Designing a nanobody against an ArsR/SmtB family transcription factor

The target, an ArsR/SmtB family transcription factor from unclassified Paraflavitalea, or possibly one domain of it: MRRDVYQAIADPTRRQIIALLSQQTLSLNGVAEHFSVSRPAISRHIKILRQCGLIRIRQQGRERYCEASLYPLQQVVDWAGQYNSNSADQVTPPSGFSPDLPLLLLLPES

The starting nanobody: QVQLVESGGGLVQPGRSLRLSCAASGYISIFSPMAWYRQAPGKQRELVASIGLFDYTIYADSVKGRFTISRDNGKNTVYLQMNSLKPEDTAVYYCNVGKYSYWGQGTQVTVSS

Structure prediction before any mutation:
């Protein structure tokens, strides 16, 4: 059962948690140190993000770490991209990106 | 493959400013974080600043309030504005893309009287 990605990213704090974890791998405590919300609130946000696959929990020794897995955002990228009003410049090469919006692209390893 | 070219390093006096630039060639995912690291002689490479999804930024405590990372949307370029430079900021500064995937060759920053 996978939670709806759109619901998961609707919350501003959850968007910031994903952004943080896309740049660092942190324990739950490490994530909580970056936000002015309670530890239980952070834990609930992490659960929601994990349920849609945007976060994975990895055991490393005795520690459990959160890391971002951004693949589920591809459906958001694809959905938004189809509503691009500039059809003449709608070029989505496997290696290109949109100039004005960060988009997650899944690419073959070169 | 991606090549990263840093520029903007140099020798400056304490209290002065420098702006580093890093231009990437080739394809990188627009969701790849871009970052600046630095390494002083005899020390391990350390994160200075990072920018990623939603333009979320991370700074080392030692540079908060003095350094600003930014990037140009529509270009593969990341910048580091370094204000109020101190001798302890002396290091080789490396551009990084994709967490640890691609590295520049480094640009020397020296802060000395």
């Amino acid at each position: 059962m996978r939670r709806d990605v759109y619901q998961a990213i609707a919350d501003p704090t959850r968007r910031q948690i994903i952004a943080l974890l896309s740049q660092q791998t942190l324990s739950l405590n490490g994530v909580a140190e970056h936000f002015s919300v309670s530890r239980p609130a952070i834990s609930r946000h992490i659960k929601i993000l994990r349920q849609c696959g945007l976060i994975r929990i990895r055991q490393q020794g005795r520690e459990r770490y959160c890391e971002a897995s951004l693949y589920p955002l591809q459906q958001v990228v694809d959905w938004a991209g189809q509503y691009n009003s500039n059809s003449a410049d709608q070029v989505t090469p496997p290696s290109g990106f949109s100039p004005d919006l960060p988009l997650l692209l899944l690419l073959p390893e070169s | 493959q991606v090549q990263l070219v840093e520029s903007g390093g140099g020798l400056v006096q304490p209290g002065r400013s420098l702006r580093l630039s890093c231009a990437a060639s080739g394809y990188i995912s627009i969701f790849s974080p871009m970052a600046w690291y630095r390494q002083a002689p005899g020390k391990q490479r350390e994160l200075v600043a990072s920018i990623g999804l939603f333009d979320y930024t991370i700074y080392a405590d030692s540079v908060k309030g003095r350094f600003t990372i930014s990037r140009d949307n529509g270009k593969n370029t990341v910048y580091l504005q370094m204000n109020s430079l101190k001798p302890e900021d002396t290091a080789v500064y490396y551009c990084n893309v994709g967490k640890y995937s691609y590295w520049g060759q480094g640009t020397q920053v020296t802060v000395s009287s």

The site is largely helical, taking in the target's Arg15 to Gln24 along with Leu70 and Val77. In the starting design, the nanobody's CDR1 loop reaches Val77, Gln23 and the target's tail at Pro102 to Leu104. CDR2 lies along Arg15 to Gln24 and touches Leu70, while CDR3 meets Gln23. Residues are numbered sequentially along each chain, not by an antibody scheme, and every replacement is in the nanobody. All structures and binding effects here are predicted by computer, not measured in a laboratory.

Do p.Leu53Val and p.Ile58Gln together do anything to binding? Yes, they are predicted to weaken it greatly. In CDR2, Leu53 packs against the target's Ala19 and Leu70, and Ile58 against its Leu20, Gln23 and Gln24. The variant has no reliable pose. Valine is shorter than leucine and glutamine is more polar than isoleucine, so either could spoil hydrophobic packing.

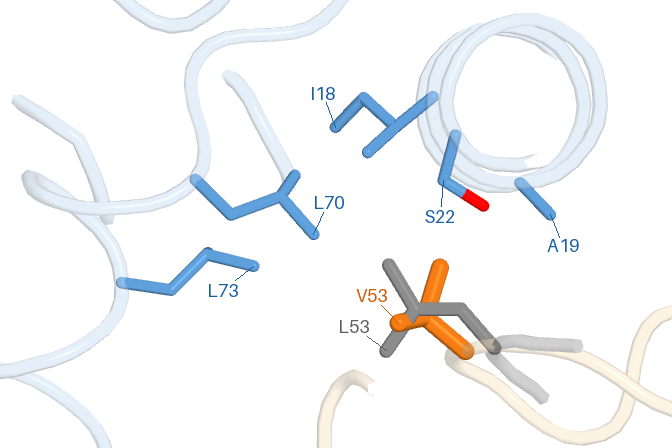
The p.Leu53Val replacement near the target's Ile18, Ala19 and Leu70, with the old side chain gray, the new one orange and target residues blue. Throughout, dashed lines are the polar contacts of just the one model drawn; the description keeps to bonds found in a majority of the models.

How does p.Pro33Gly look for binding? Very poor; predicted binding falls far below that of the starting design. Pro33 in CDR1 rests against the target's Gln23, and with glycine the nanobody cannot be placed confidently. Losing the ring probably both removes a packing surface and loosens the loop.

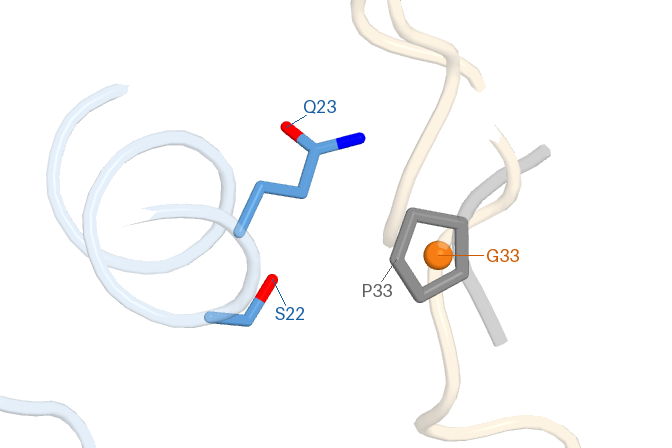
The p.Pro33Gly replacement beside the target's Ser22 and Gln23.

Is binding gained or reduced with p.Ile28Phe and p.Ile58Leu? Neither; the prediction is about the same, and the starting design stays. Ile28 in CDR1 has no steady contact, and phenylalanine only grazes the target's Leu103, Leu105 and Leu107. The pose shifts, but Leu58 keeps isoleucine's partners, the target's Leu20, Gln23 and Gln24, as might be expected of an equally large hydrophobic side chain.

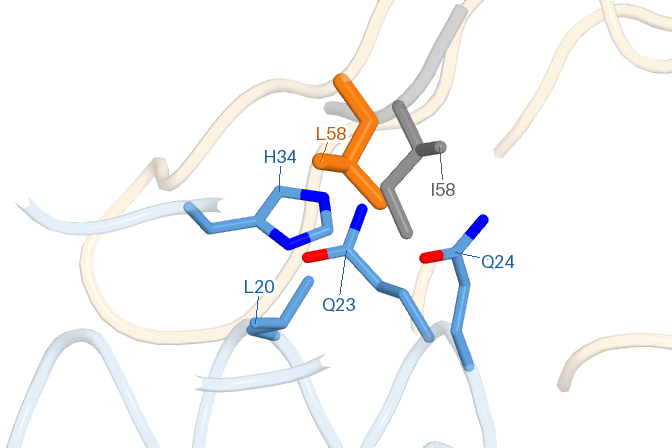
The p.Ile58Leu replacement with the target's Leu20, Gln23, Gln24 and His34.

Do p.Ile30Leu and p.Ser50Gly have any effect on binding? Yes, modelled binding is much weaker. Ile30 in CDR1 packs against the target's Leu103, and Ser50 in CDR2 forms a hydrogen bond with its Gln23. No dependable pose emerges for the variant. Glycine lacks serine's hydroxyl, a plausible cause, but the reshaped side chain at position 30 may also matter.

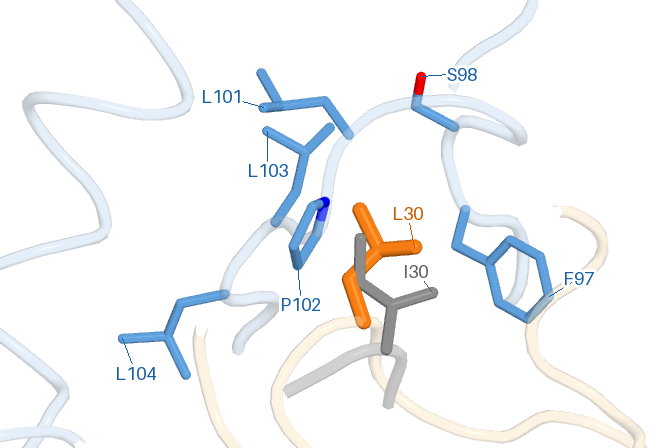
The p.Ile30Leu replacement, overlaid on the earlier pose, near the target's Pro102, Leu103 and Leu104.

How do p.Gly98Asp and p.Lys99Arg look for binding? Promising: predicted binding improves, and this becomes the best design so far. In CDR3, neither Gly98 nor Asp98 makes steady contact. Lys99 packs only against the target's Gln23, whereas Arg99, in a shifted pose, also packs against Gln24 and hydrogen bonds to Thr25. Arginine's broad tip, rich in hydrogen bond donors, seems suited to this polar patch, though the aspartate may contribute indirectly.

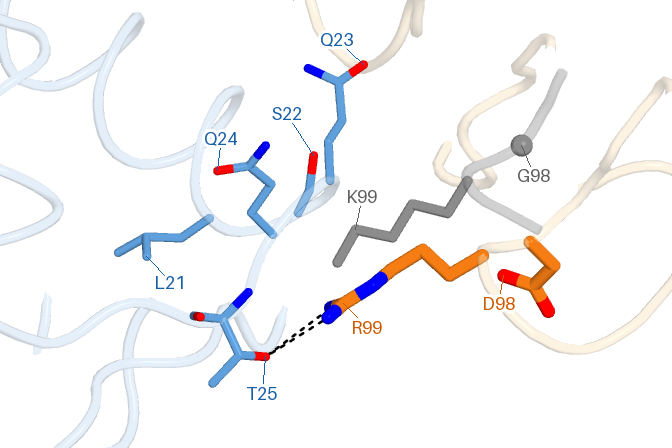
The p.Gly98Asp and p.Lys99Arg replacements with the target's Gln23, Gln24 and Thr25.

Is binding gained or reduced with p.Phe54Tyr and p.Arg99Pro? Sharply reduced, in the prediction. Phe54 in CDR2 now lies against the target's Arg15 and Ile18, while Arg99 engages its Gln23 to Thr25. The variant's position on the target is uncertain. Proline cannot supply arginine's reach or hydrogen bond, and tyrosine adds a hydroxyl that may be hard to accommodate, so either could be responsible.

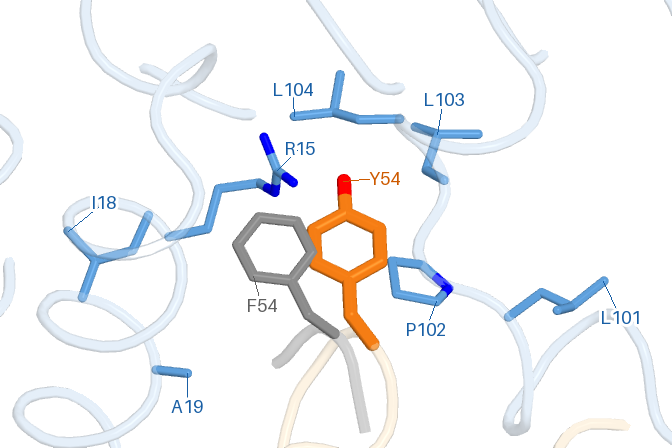
The p.Phe54Tyr replacement, overlaid on the earlier pose, near the target's Arg15, Ile18 and Ala19.

Does p.Phe31Val do anything to binding? Yes, it is expected to weaken it severely. In the best design so far, Phe31 of CDR1 covers the target's Leu70, Leu73 and Val77. Valine yields no convincing pose. It is hydrophobic too, but probably too small to span this patch as the ring does.

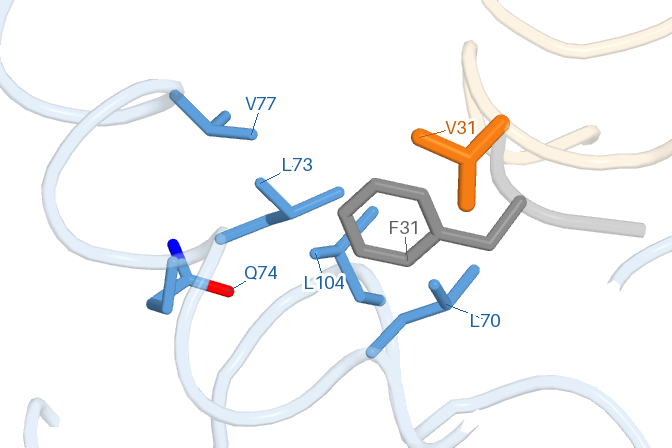
The p.Phe31Val replacement facing the target's Leu70, Leu73 and Val77.

How do p.Leu53Ile and p.Ser101Lys look for binding? Favorable: computed binding improves, and both are carried forward. Leu53 and Ile53 pack against the same target residues, Ile18, Ala19 and Leu70, and neither serine nor lysine at position 101 in CDR3 makes steady contact. Isoleucine's shape may fit more snugly, but the contacts do not reveal which replacement helps.

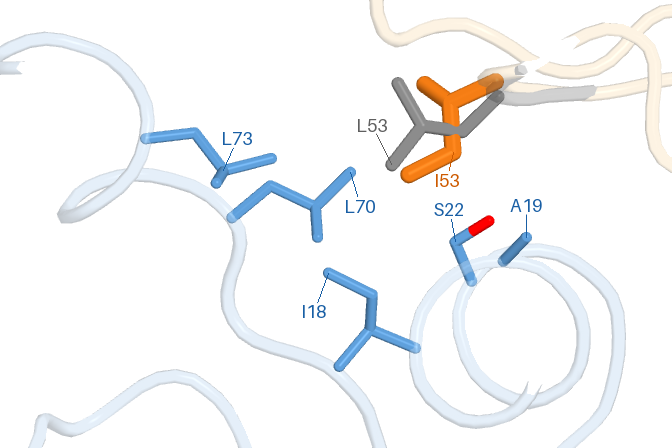
The p.Leu53Ile replacement, with the old nanobody overlaid on the new pose, by the target's Ile18, Ala19 and Leu70.

Is binding gained or reduced with p.Ser32Asp? Neither; modelled binding stays about level, and serine is kept. Although it sits between Phe31 and Pro33 in CDR1, position 32 has no steady target contact with either side chain, which may be why a negative charge is tolerated.

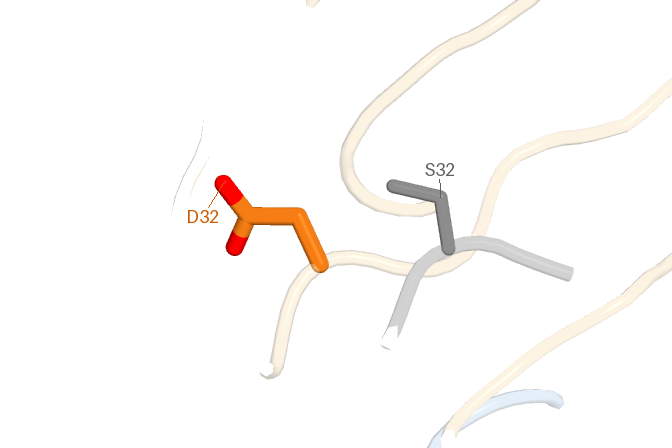
The p.Ser32Asp replacement, with no target residue close enough to show.

Does p.Ile58Leu on its own affect binding? Not really, it is predicted to be neutral, so isoleucine stays. The pose moves, yet leucine again packs against the target's Leu20, Gln23 and Gln24. This spot appears indifferent to which of the two isomers covers it.

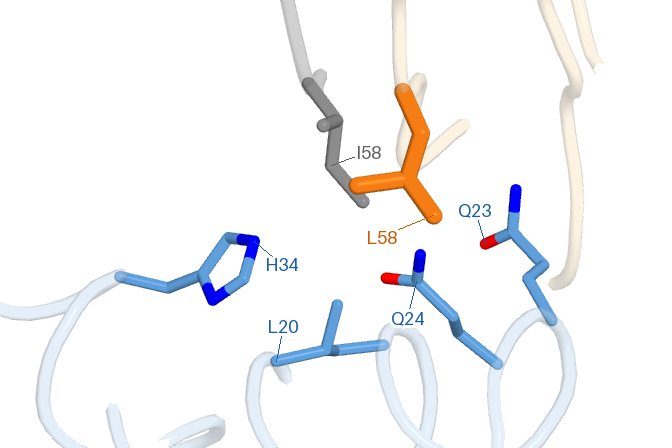
The p.Ile58Leu replacement beside the target's Leu20, Gln23 and Gln24.

How does p.Tyr100Asp look for binding? Promising: the prediction improves, making this the best design so far. Neither Tyr100 nor Asp100 in CDR3 touches the target steadily, so the contacts do not explain the gain. A small, charged residue might help position the neighboring Arg99, but that is conjecture.

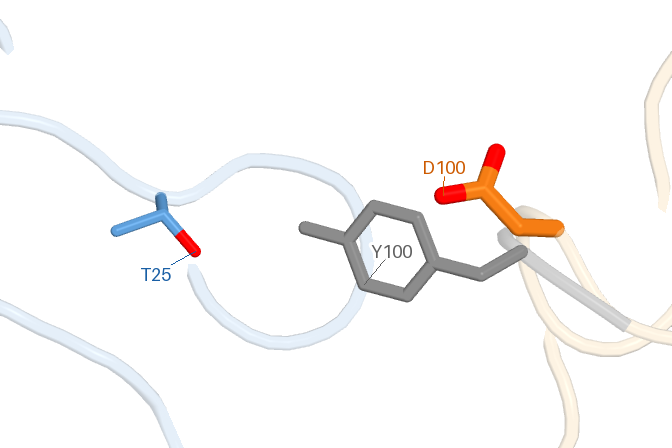
The p.Tyr100Asp replacement near the target's Thr25.

Is binding gained or reduced with p.Ile53Tyr and p.Phe54Ile? Greatly reduced, according to the prediction. Ile53 sits against the target's Ile18, Ala19 and Leu70, and Phe54 against its Arg15 and Ile18. After both replacements there is no trustworthy pose. Tyrosine may crowd the first spot, while isoleucine at the second lacks a flat ring to lay against the arginine; their effects cannot be separated here.

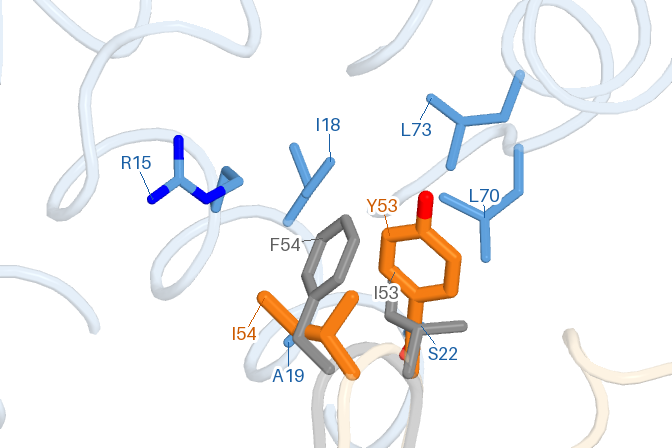
The p.Ile53Tyr and p.Phe54Ile replacements, overlaid on the earlier pose, with the target's Arg15, Ile18, Ala19 and Leu70.

Do p.Pro33Glu and p.Ser50Ala do anything to binding? Yes, computed binding is far weaker. Both original residues meet the target's Gln23, Pro33 by packing and Ser50 through a hydrogen bond. The variant finds no well-defined placement. Glutamate trades a rigid ring for a flexible, charged chain and alanine drops the hydroxyl, so the setting around Gln23 is probably disturbed from one or both sides.

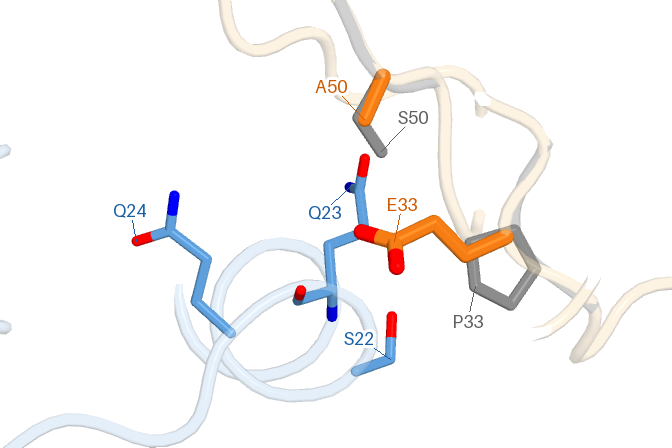
The p.Pro33Glu and p.Ser50Ala replacements, overlaid on the earlier pose, around the target's Gln23.

How does p.Tyr27Phe look for binding? Unremarkable, with predicted binding about the same, and tyrosine remains. Neither ring at this CDR1 position has a steady target contact, so the lost hydroxyl seems to do little for the interface.

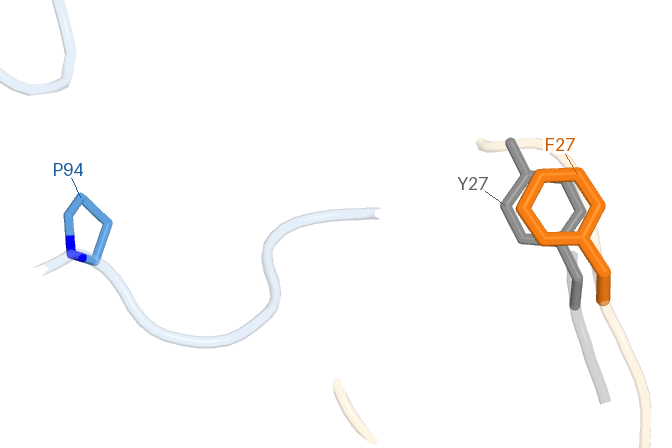
The p.Tyr27Phe replacement near the target's Pro94.

Is binding gained or reduced with p.Ile53Tyr alone? Reduced, and by a large margin in the model. Isoleucine nestles against the target's Ile18, Ala19 and Leu70, whereas tyrosine leaves the pose unresolved. Its long ring and polar tip probably do not fit this hydrophobic spot. Since it is enough by itself to cause such a predicted loss, its earlier pairing says little about p.Phe54Ile.

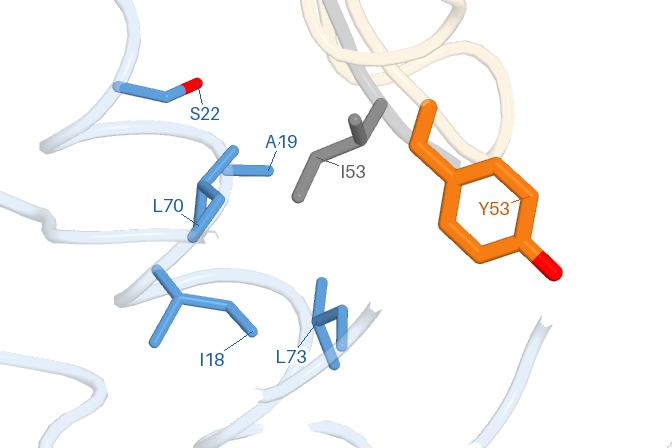
The p.Ile53Tyr replacement, overlaid on the earlier pose, against the target's Ile18, Ala19 and Leu70.

Does p.Tyr56Asp make any difference to binding? Yes, it is predicted to weaken it drastically. Tyr56 in CDR2 packs against the target's Gln16, Ala19 and Leu20 and makes a backbone hydrogen bond with Gln23. Aspartate gives no reliable pose. A backbone bond needs no particular side chain, so the likelier cause is swapping a broad ring for a short, charged group over a largely nonpolar surface.

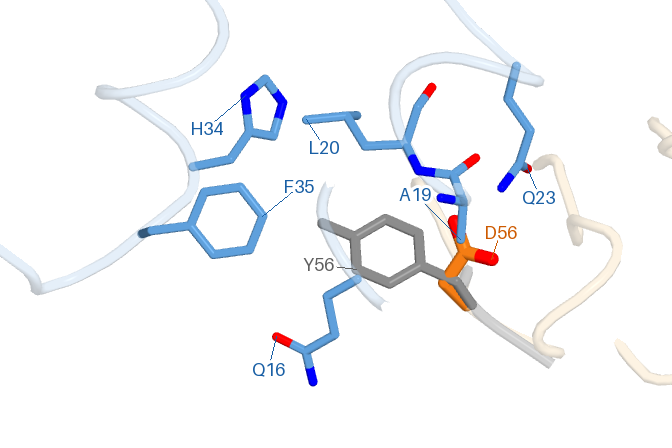
The p.Tyr56Asp replacement, overlaid on the earlier pose, with the target's Gln16, Ala19, Leu20 and Gln23.

How do p.Tyr27Val and p.Ser50Ala look for binding? Very poor; expected binding deteriorates steeply. Tyr27 has no steady contact, Ser50 hydrogen bonds to the target's Gln23, and the variant cannot be placed with confidence. Suspicion falls on the missing serine hydroxyl, as every design lacking it fares badly, though each carries a second replacement.

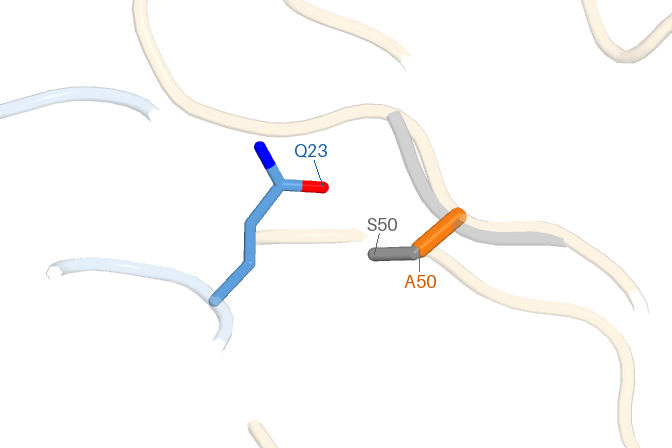
The p.Ser50Ala replacement, overlaid on the earlier pose, next to the target's Gln23.

Is binding gained or reduced with p.Tyr27Asp? Neither; the computed result hardly changes, and the replacement is not kept. Aspartate, like tyrosine, makes no steady target contact. Tolerance of so different a side chain at position 27 adds to the suspicion that p.Ser50Ala causes the loss in the previous design.

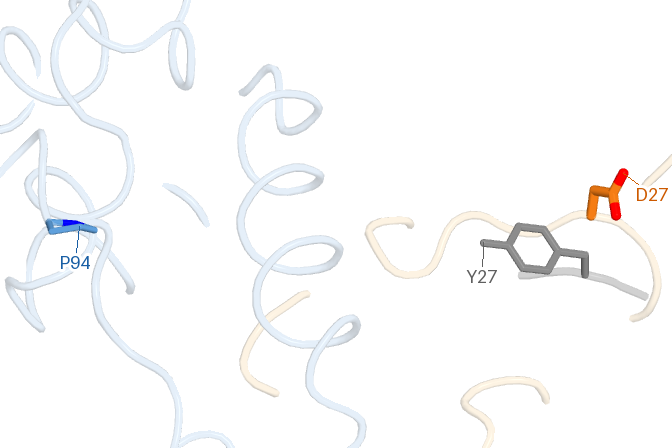
The p.Tyr27Asp replacement near the target's Pro94.

Does p.Ile53Leu do anything to binding? Yes, it weakens predicted binding, so isoleucine is retained. Both side chains pack against the target's Ile18, Ala19 and Leu70, so the difference presumably lies in finer details of shape. Because Lys101 stays in place, this reversal suggests that isoleucine accounts for at least part of the gain when the two are introduced together.

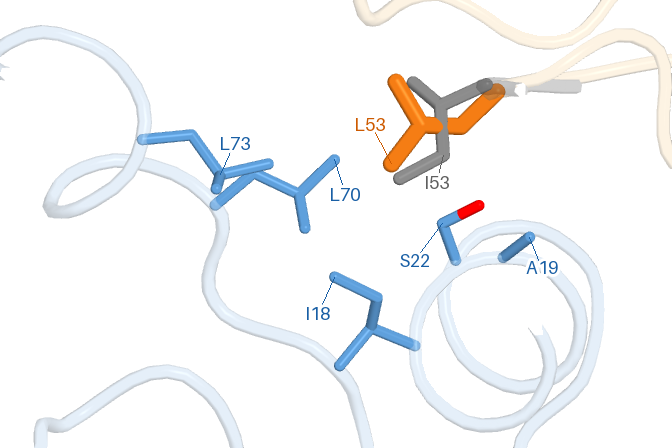
The p.Ile53Leu replacement by the target's Ile18, Ala19 and Leu70.

The best design overall carries p.Leu53Ile, p.Gly98Asp, p.Lys99Arg, p.Tyr100Asp and p.Ser101Lys. It is predicted to bind far better than the starting nanobody, with moderate confidence in the modelled interface.

Its sequence: QVQLVESGGGLVQPGRSLRLSCAASGYISIFSPMAWYRQAPGKQRELVASIGIFDYTIYADSVKGRFTISRDNGKNTVYLQMNSLKPEDTAVYYCNVDRDKYWGQGTQVTVSS

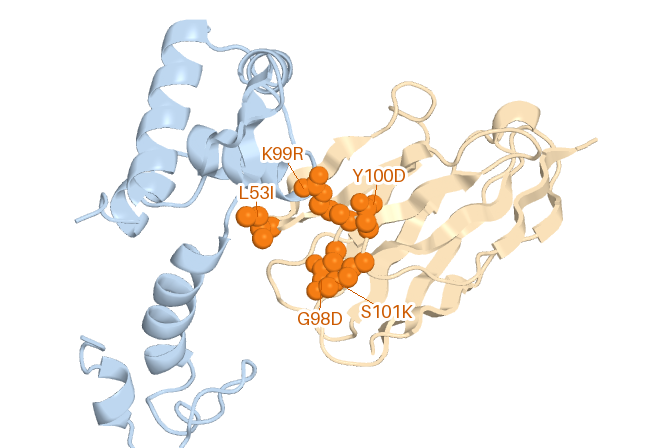
The whole final complex, with the target pale blue, the nanobody pale orange and side chains that differ from the start as orange spheres.

What, then, does this target want from a binder? The predictions favor well-fitted hydrophobic side chains over its helices. The nanobody's Phe31 spans the target's Leu70, Leu73 and Val77, with Ile30 also on Val77, and Tyr56 covers the target's Gln16, Ala19 and Leu20. Position 53 prefers isoleucine to leucine against Ile18, Ala19 and Leu70, while position 58 accepts either against Leu20, Gln23 and Gln24. Phe54, on the target's Arg15 and Ile18, is reasonable to keep, though it is never replaced alone.

The predictions also favor surrounding the target's Gln23. The nanobody's Pro33 packs against it, Ser50 hydrogen bonds to it, and Ile51, Gly52 and Tyr56 add backbone hydrogen bonds. Arg99 extends this contact to the target's Gln24 and Thr25. Away from steady contact, positions 27 and 32 tolerate aspartate, and position 100 favors it over tyrosine for reasons that remain unclear.

The clearest things to avoid, in these models, are valine in place of the ring at 31, glycine at 33, bulky tyrosine at 53 and aspartate at 56. Removing the hydroxyl at 50 or putting proline at 99 also looks risky, although that evidence comes only from paired replacements.